# Reading a basic, helical surface: a two-helix binder against a deazaflavin-dependent oxidoreductase

The most distinctive residue at this site is a phenylalanine, exposed on a helical surface otherwise crowded with arginine and lysine. It belongs to an actinomycetotal member of the nitroreductase family of deazaflavin-dependent oxidoreductases. The structures and the outcomes below are both computed: "better" and "worse" describe predicted interface quality, with no experiment behind them.

Target: MNTTPLRTSAGTRRARSPGHPRTTVKDRLFHLSTALHRRIFRATRGRVLGRAMGMPVAELVTVGRRTGRERGTMLAVPVLDADRVVLVASFGGDDRNPAWFLNLRTNPSARVTVAGSTRRVTARTATGAERAELWSRIVERYAGYARYQQRTERELPIVVLESGRQA

Starting binder: SKEFLKKMKTYLKEYKDLHKLFKELYDEVKKEKDSDDDGDDDDDDDLDDLKNQMKMQKVTLKELVNFIKKLEKEVEEEEQ

Predicted structure:
């Protein structure tokens, strides 16, 4: 499952000011979702979400492709290596690409917070043999990605987030 | 243990309540978009974000229910 849950910036319609009640409610709900997910994951030592959906959750902050403003979203991370955070632009098998992927196509610079650590990253789409290897690992982590691929003719993009440097 | 089972049932209830709140917000945003003739990408992005989160929540709820059922069986066996 590759989902887009959280906005941490003023990502509402431009007619609304920062701090609009709707924006605040959305931000609080997404924050609560992340906190509850983390509590469940920790309490079960990863037994819940660790077998079928036991993927870490990351906050990805991209640059909105039309507004230029930061846009936060919460995503499952099917592959998490020391140097790479791997995401799937599955959108649940929808024919459309999710907004975060489109933002990264326009501006590949992003921030990712996962496992308590925030890093600046650059996004790239995996191709060829790398994509094939990652896809195998992704489906092994959660078979649902294979079902999402069956629902659409587009090849689900696999996005690799890499740090440009060590601090 | 019975205490751990109770804790997990509380998390399930909290997660169900959270899921309902996300659905309510999705409905509100969709209603507002339908009444605005100059919507922007941020409104469409909001709906996409909420929809994706709700899909993830449905999967998490199924996992929680299955985990709790297994835990209930374990507690029952310990009491025999």
């Amino acid at each position: 499952m590759n989902t887009t849950p959280l906005r941490t910036s003023a990502g509402t319609r431009r007619a609304r000011s920062p701090g609009h009640p709707r924006t605040t409610v959305k931000d609080r709900l997404f924050h609560l979702s992340t906190a509850l997910h983390r509590r469940i994951f920790r309490a079960t030592r990863g037994r819940v979400l660790g077998r079928a959906m036991g993927m870490p959750v990351a906050e990805l902050v991209t640059v909105g492709r039309r507004t230029g403003r930061e846009r936060g979203t919460m995503l499952a991370v099917p592959v998490l290596d020391a140097d790479r955070v791997v995401l799937v632009a599955s959108f649940g098998g929808d024919d459309r690409n999710p907004a975060w992927f489109l933002n990264l196509r326009t501006n590949p610079s992003a921030r990712v917070t996962v496992a308590g650590s925030t890093r600046r990253v650059t996004a790239r789409t995996a191709t060829g043999a790398e994509r094939a290897e990652l896809w195998s690992r992704i489906v092994e982590r959660y078979a649902g990605y294979a079902r999402y691929q069956q629902r659409t003719e587009r090849e689900l993009p696999i996005v690799v987030l890499e740090s440009g440097r060590q601090a | 243990s019975k205490e751990f089972l109770k804790k997990m049932k509380t998390y399930l209830k909290e997660y169900k309540d959270l899921h309902k709140l996300f659905k309510e917000l999705y409905d509100e945003v969709k209603k507002e978009k339908d009444s605005d003739d100059d919507g922007d990408d941020d409104d469409d992005d909001d709906l996409d974000d909420l929809k994706n989160q709700m899909k993830m929540q449905k999967v998490t709820l199924k996992e929680l229910v299955n985990f709790i059922k297994k835990l209930e069986k374990e507690v029952e066996e310990e009491e025999q």

That phenylalanine is the target's F30. In the starting model, the binder's F22 and Q53 packed against it, and Q53 also hydrogen-bonded to the target's S33. The binder's helix 1 ran its nonpolar residues along the target's L29, L36, I40 and A43. Its helix 2 was rich in aspartate and faced many of the target's basic residues. Each design below was made from the parent, meaning the best design up to that point.

## The ends of the helical pair

The first design carried E32P + D45P + M56L + F67I. The interaction was predicted to lose strength against the parent, which stayed in place. In the parent, E32 and D45 formed salt bridges with the target's R22 and R65, M56 packed on M1, and F67 covered T44, R47 and V48. The variant's modelled pose was too uncertain to show what replaced those contacts. Proline fits poorly inside a helix, and two of the four mutations placed one there, which is a plausible cause.

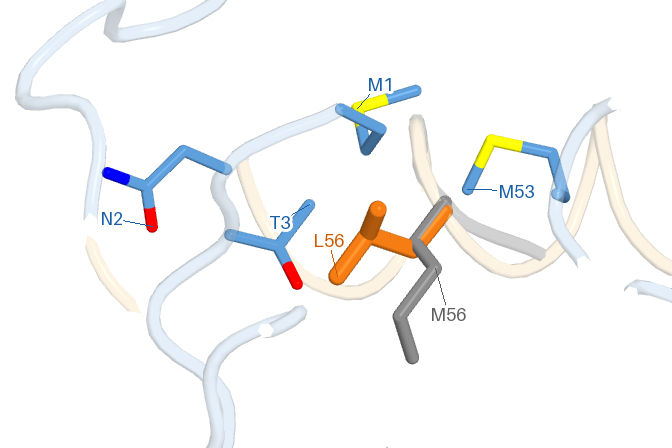
Close-up of M56L laid onto the earlier design's pose, with the old side chain gray, the new one orange and the target's M1, N2, T3 and M53 blue. The close-ups each come from a single predicted structure, whose polar contacts are dashed; the text follows the consensus of the predictions, so the two can differ.

The second design combined E14Y + D43W + D45E + D49T. The predicted binding call was much weaker than the parent's, so the parent was kept. E14, D43 and D49 had paired with the target's R39, R16 and R71, while D45 paired with R65. Again the new contacts could not be read with any confidence. D45E preserved its charge, but the other three mutations each removed an acid facing an arginine, and that combined loss may have been costly.

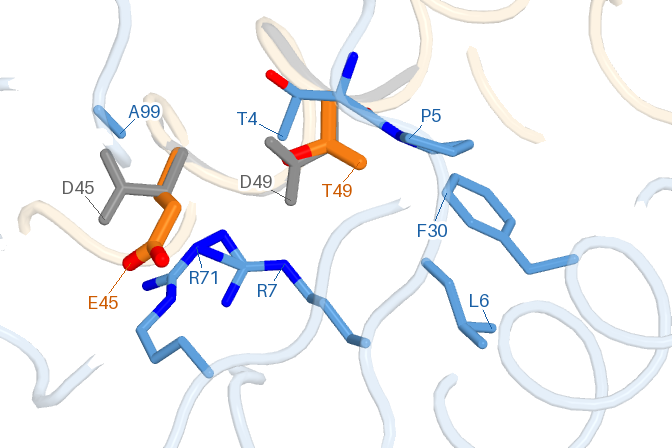
Close-up of D49T and D45E laid onto the earlier design's pose, with the target's T4, P5, L6, R7, F30, R71 and A99.

Next came F4V + D48K + Q57I + F67L. With these mutations the complex was predicted to form far less readily, and the parent stood. F4 had packed on the target's A43, D48 on F91, and F67 on T44, R47 and V48; Q57 had only grazed S33. The model gave no dependable replacement contacts. D48K put a positive charge on a face that meets many basic residues, a likely liability, though the other three mutations may have contributed.

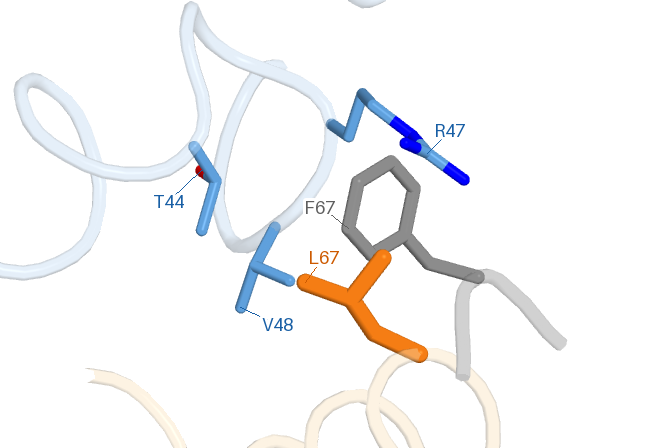
Close-up of F67L, with the target's T44, R47 and V48.

## The acidic face of helix 2

The following design paired D48I + D49T. The interaction was predicted to keep about the parent's strength, and the parent was retained. I48 settled against nothing in particular, whereas D48 had packed on the target's F91. T49 gave up the salt bridge with R71 and packed on F30 instead. The pose shifted: the binder's Y15 gained a hydrogen bond to H37, while L18 lost L32 and D45 lost R65. These gains and losses may roughly have cancelled.

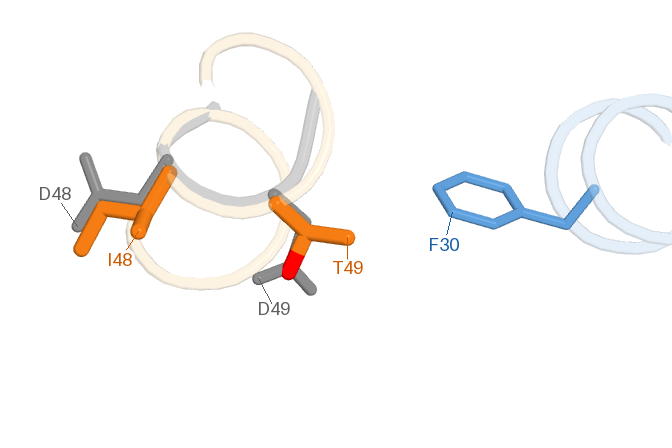
Close-up of D49T and D48I with the old binder laid onto the new pose, and the target's F30.

D48E + T60Q was tried next. The predicted binding call improved on the parent, and this design became the new parent. E48 formed salt bridges with the target's R147 and R151, where D48 had packed on F91. Q60 kept the packing on L49 that T60 had made. The pose moved, costing L25 its contact with R22, D45 its salt bridge with R65 and L64 its contact with V48. Glutamate's extra length may have helped it reach the arginines, but the two mutations were not tested apart.

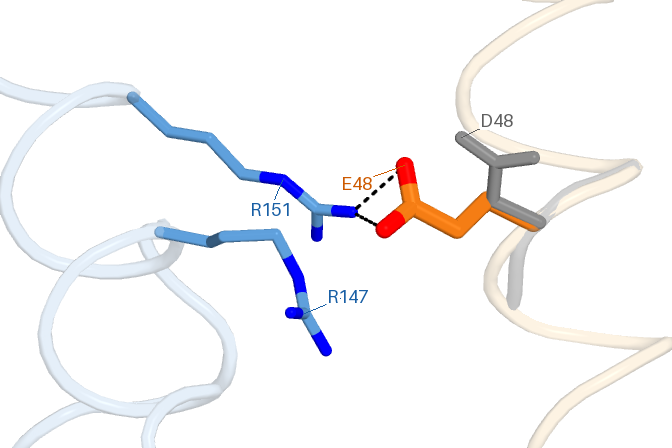
Close-up of D48E with the old binder laid onto the new pose, and the target's R147 and R151.

## The middle of helix 1

L18I + E32D made two conservative changes on helix 1. The complex was predicted to form about as readily as the parent's, and the parent did not change. I18 held L18's contacts with the target's L32 and S33 and added L36. D32 kept the salt bridge with the target's R22. Both mutations preserved the character of the side chain, which fits the level result.

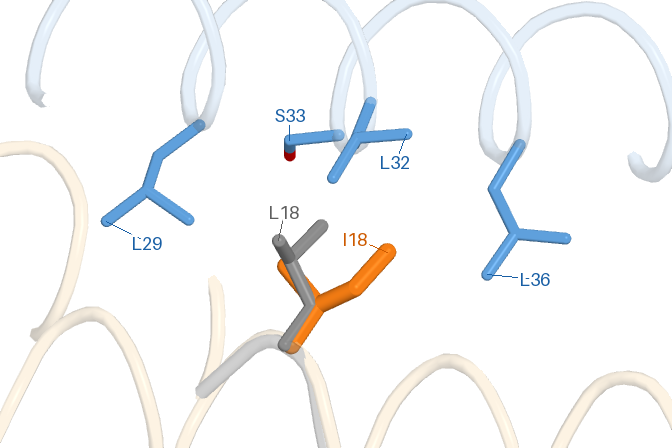
Close-up of L18I, with the target's L29, L32, S33 and L36.

F22R was a single mutation at the residue packed on F30. The interaction was predicted to lose strength against the parent, which was kept. F22 had packed on the target's L29, F30 and S33. The new arginine still packed on L29, and its side chain hydrogen-bonded to L29's backbone and to S33, but it no longer covered F30. Q53 also lost both F30 and S33, and L25 lost L29, while L18 gained L36 and D41 gained a salt bridge with R13. A charged side chain is probably a poor substitute for an aromatic one against these nonpolar neighbors, even with new hydrogen bonds.

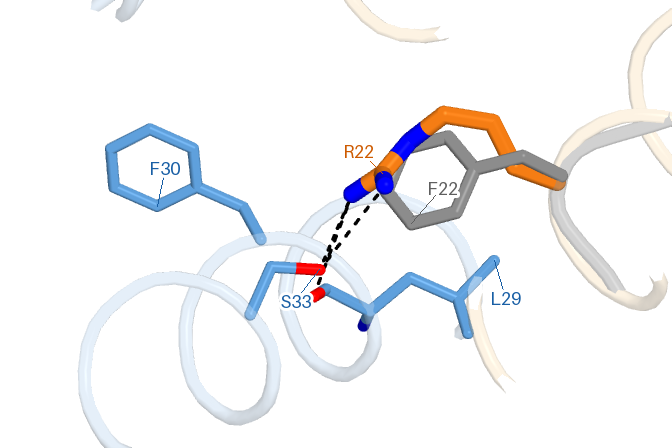
Close-up of F22R with the old binder laid onto the new pose, and the target's L29, F30 and S33.

## From R151 across to S33

D45Y was also made alone. The predicted binding call improved on the parent, and the mutation was carried forward. Since the earlier shift in pose, D45 had made only marginal contact with the target's K26 and R151. Y45 packed on R13 and R151. A large aromatic ring offers more surface to arginine side chains than a short acid does, which may explain the gain.

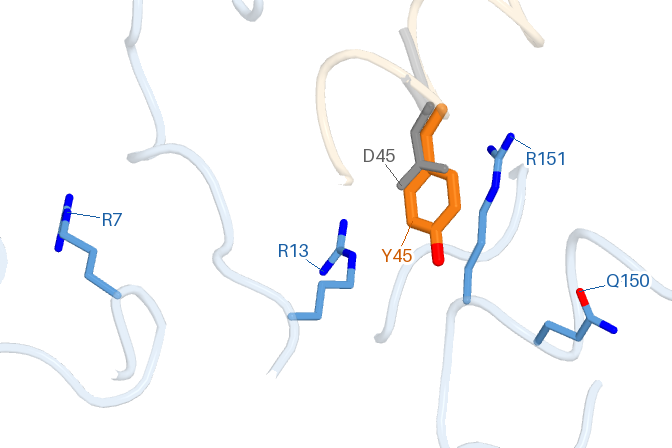
Close-up of D45Y, with the target's R7, R13, Q150 and R151.

The next design held Y15Q + D42E + Q53M + E63T. With these four mutations the complex was predicted to form far less readily, and the parent stayed. Y15 had packed on the target's L36, and D42 had met R13 and R16. Q53 had packed on F30 and hydrogen-bonded to S33, while E63 had packed on V48 and L49 and its side chain had bonded to L49's backbone. The new pose was too unsure to interpret. Q53M removed the polar group that met S33, one plausible cost among several.

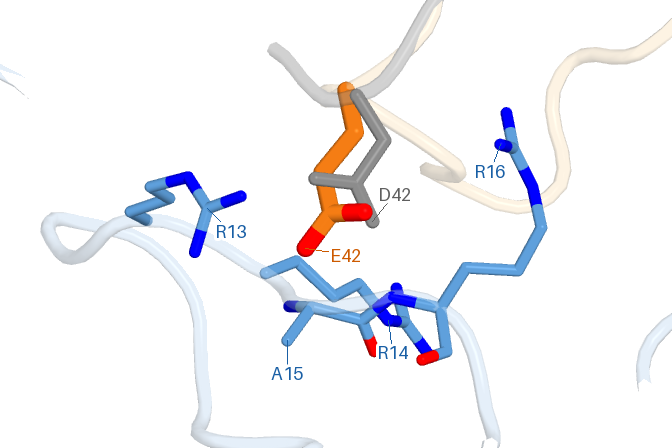
Close-up of D42E laid onto the earlier design's pose, with the target's R13, R14, A15 and R16.

F22H + E63D returned to two of these positions. The interaction was predicted to lose much of its strength against the parent, which was retained. H22 packed only on the target's L29, giving up F30 and S33. D63 kept V48 and the hydrogen bond to L49's backbone but lost its packing on L49. Elsewhere L18 exchanged S33 for L36, D42 lost R13 and D49 lost K26. Both new side chains are smaller than the old ones, so reduced coverage is a reasonable inference, with the blame unassigned.

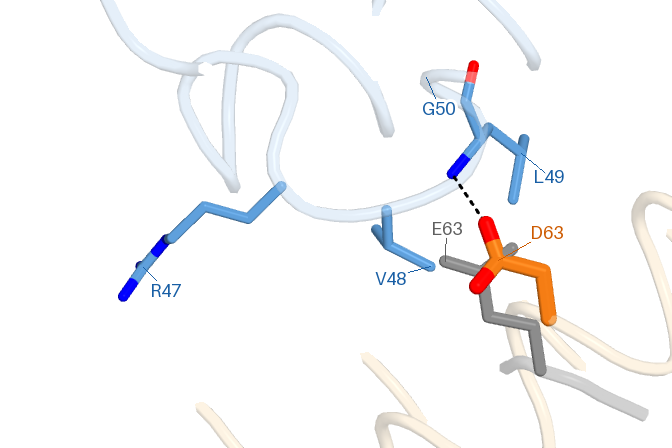
Close-up of E63D, with the target's R47, V48, L49 and G50.

## The M53 edge and the A43 end

N52T + M56I changed two neighboring turns of helix 2. The predicted binding call improved on the parent, and both mutations were kept. T52 lay at the margin of the target's M53 and Y142, much as N52 had, without N52's slight contact with R147. I56 packed on M53, where M56 had packed on A52. A nonpolar side chain still met a nonpolar neighbor, but contacts this similar do not really explain the gain.

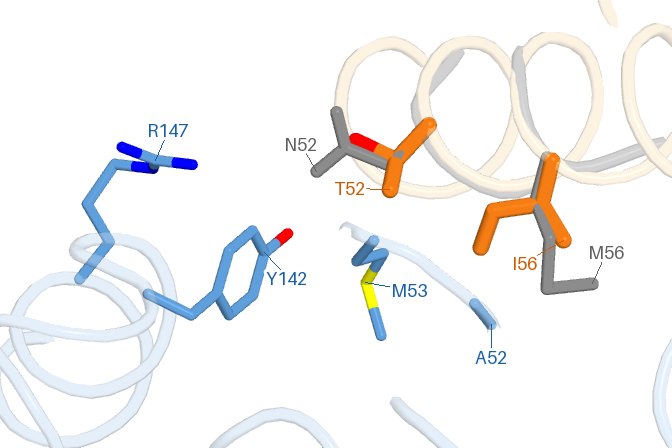
Close-up of M56I and N52T, with the target's A52, M53, Y142 and R147.

F4Y + Y11L came next, both on helix 1. The complex was predicted to form about as readily as the parent's, so the parent remained. Y4's side chain hydrogen-bonded to the backbone of the target's A43, replacing F4's packing there. L11 kept Y11's contacts with R39 and I40, and Y15 gained I40. The leucine evidently retained enough nonpolar surface to hold the same neighbors in the model.

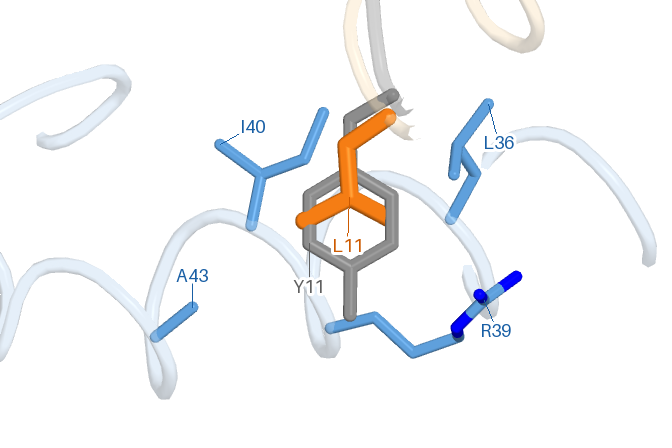
Close-up of Y11L, with the target's L36, R39, I40 and A43.

F4Y then reappeared in F4Y + T52I + N66A + F67Y. The interaction was predicted to keep about the parent's strength, and the parent was unchanged. Y4 both packed on the target's A43 and hydrogen-bonded to its backbone. I52 remained marginal, and position 66 touched nothing steadily before or after. Y67 packed on T44 and V48 just as F67 had, consistent with one aromatic ring standing in for another.

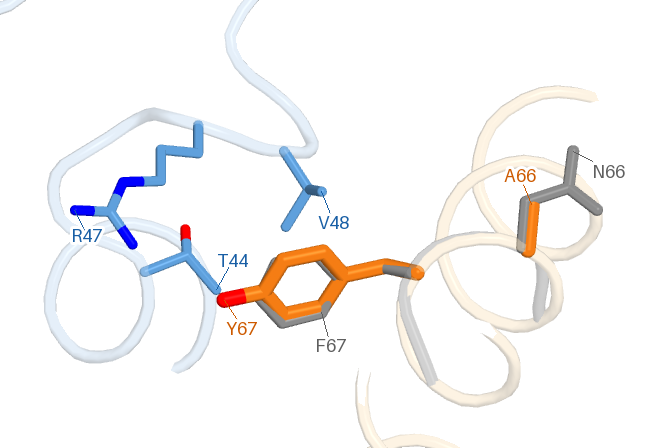
Close-up of F67Y and N66A, with the target's T44, R47 and V48.

## The basic rim and the R39–I40 strip

E32L + D46Y removed two acids. The predicted binding call was about level with the parent's, and the parent was kept. L32 lost the salt bridge with the target's R22 and found no steady partner. D46 had paired with R16 and K26; Y46 packed on R22 and K26, and its side chain hydrogen-bonded to R22's backbone. D43 lost its salt bridge with R16. The tyrosine's new contacts may have offset the lost charge pairs.

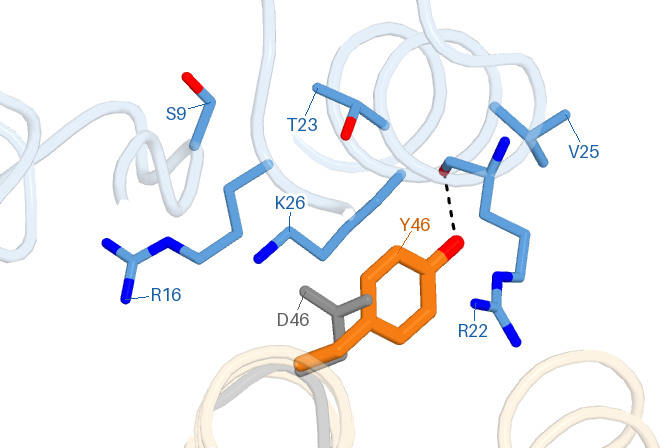
Close-up of D46Y, with the target's S9, R16, R22, T23, V25 and K26.

D41V + L64Q followed. The complex was predicted to form about as readily as before, and the parent stayed. V41 packed on the target's R13, where D41 had only brushed T12. Q64 reduced L64's firm packing on I40 to light contact with I40, V48 and L49. A gain at one end may have balanced a loss at the other.

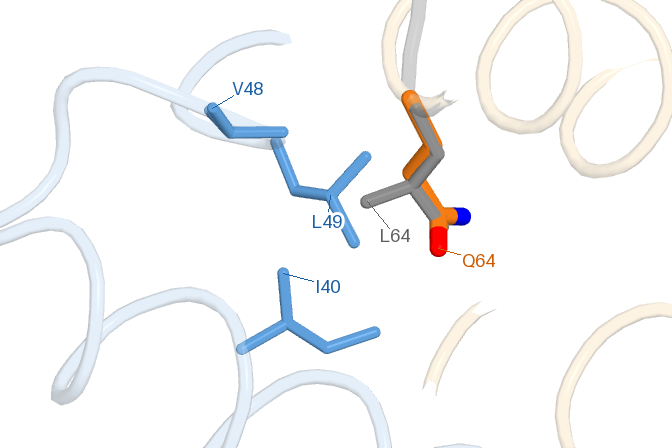
Close-up of L64Q, with the target's I40, V48 and L49.

The next design carried K9Q + Y11L + L25H + D41I. The interaction was predicted to gain strength over the parent, and all four mutations were carried forward. Position 9 had no steady contact before or after. L11 again held the target's R39 and I40. H25 kept V25 and L29 but dropped K26, and I41 packed on R13. L18 gained L36, while V29 lost R22. The contacts do not show which mutation mattered most.

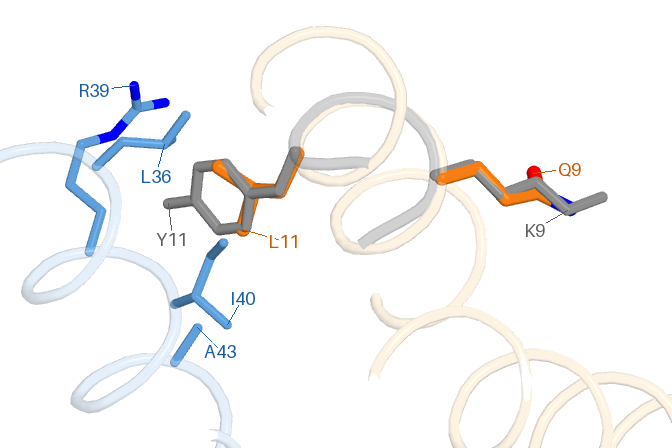
Close-up of Y11L and K9Q, with the target's L36, R39, I40 and A43.

L11W + Y45D revisited two altered positions. The predicted binding call was weaker than the parent's, and neither mutation was kept. W11 touched more of the target than L11 had: L36 and A43 as well as R39 and I40. D45 packed on R151 and added a salt bridge to it. Yet E14 and L18 both lost L36, and I41 lost R13. Tryptophan's bulk may have disturbed its neighbors, though losing Y45's ring could also have contributed.

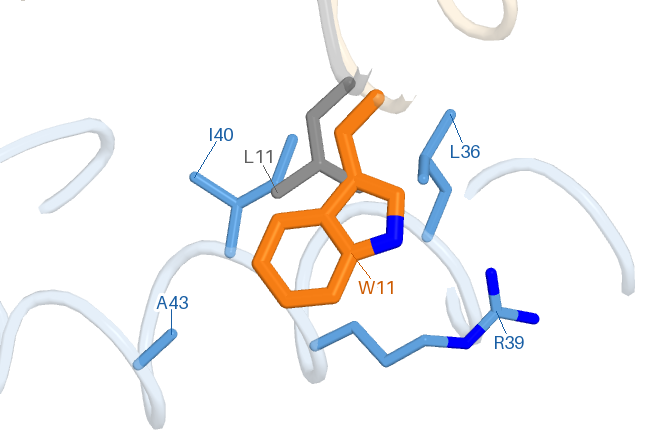
Close-up of L11W, with the target's L36, R39, I40 and A43.

## The assembled interface

The best design overall was therefore the one that introduced K9Q + Y11L + L25H + D41I, on top of D48E, T60Q, D45Y, N52T and M56I. It was predicted to bind far better than the starting binder.

Final binder: SKEFLKKMQTLLKEYKDLHKLFKEHYDEVKKEKDSDDDGDIDDDYDLEDLKTQMKIQKVQLKELVNFIKKLEKEVEEEEQ

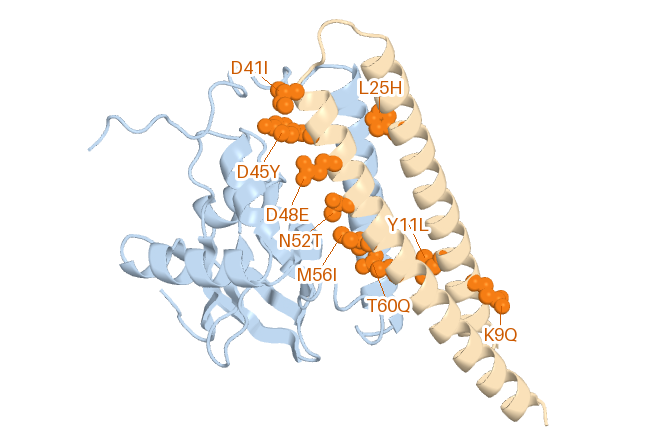
The whole final complex, with the target pale blue, the binder pale orange and the side chains that differ from the start shown as orange spheres.

## What this target wants from a binder

The predictions favor a nonpolar strip on helix 1 set against the target's L29, F30, L36, I40 and A43. Position 22 is its center and wants phenylalanine: arginine alone weakened the design, and histidine appeared in a much weaker one. Position 18 accepted leucine or isoleucine. At position 11 leucine was enough, and tryptophan's wider contact brought no predicted benefit in the pair tested.

Helix 2 should present acids to the target's arginines and lysines. In the final model D42, D43, D46, E48 and D49 all did so. Not every acid looked essential, since designs with D46Y or D49T could stay level. Position 45 favored tyrosine over aspartate, the clearest gain from a single mutation.

Between these regions, Q53 joins F30 to S33, and E63 holds L49's backbone. Changes at either position appeared only in much weaker designs, always with other mutations, so keeping both is the cautious choice. Positions 4 and 67 tolerated phenylalanine or tyrosine, while smaller aliphatic replacements appeared only in weaker groups.

The predictions advise against a charged residue at position 22 and, more tentatively, against proline within the helices, lysine at position 48 and the loss of several acids at once. They also caution against counting contacts: the tryptophan design touched more of the R39–I40 strip and still came out weaker.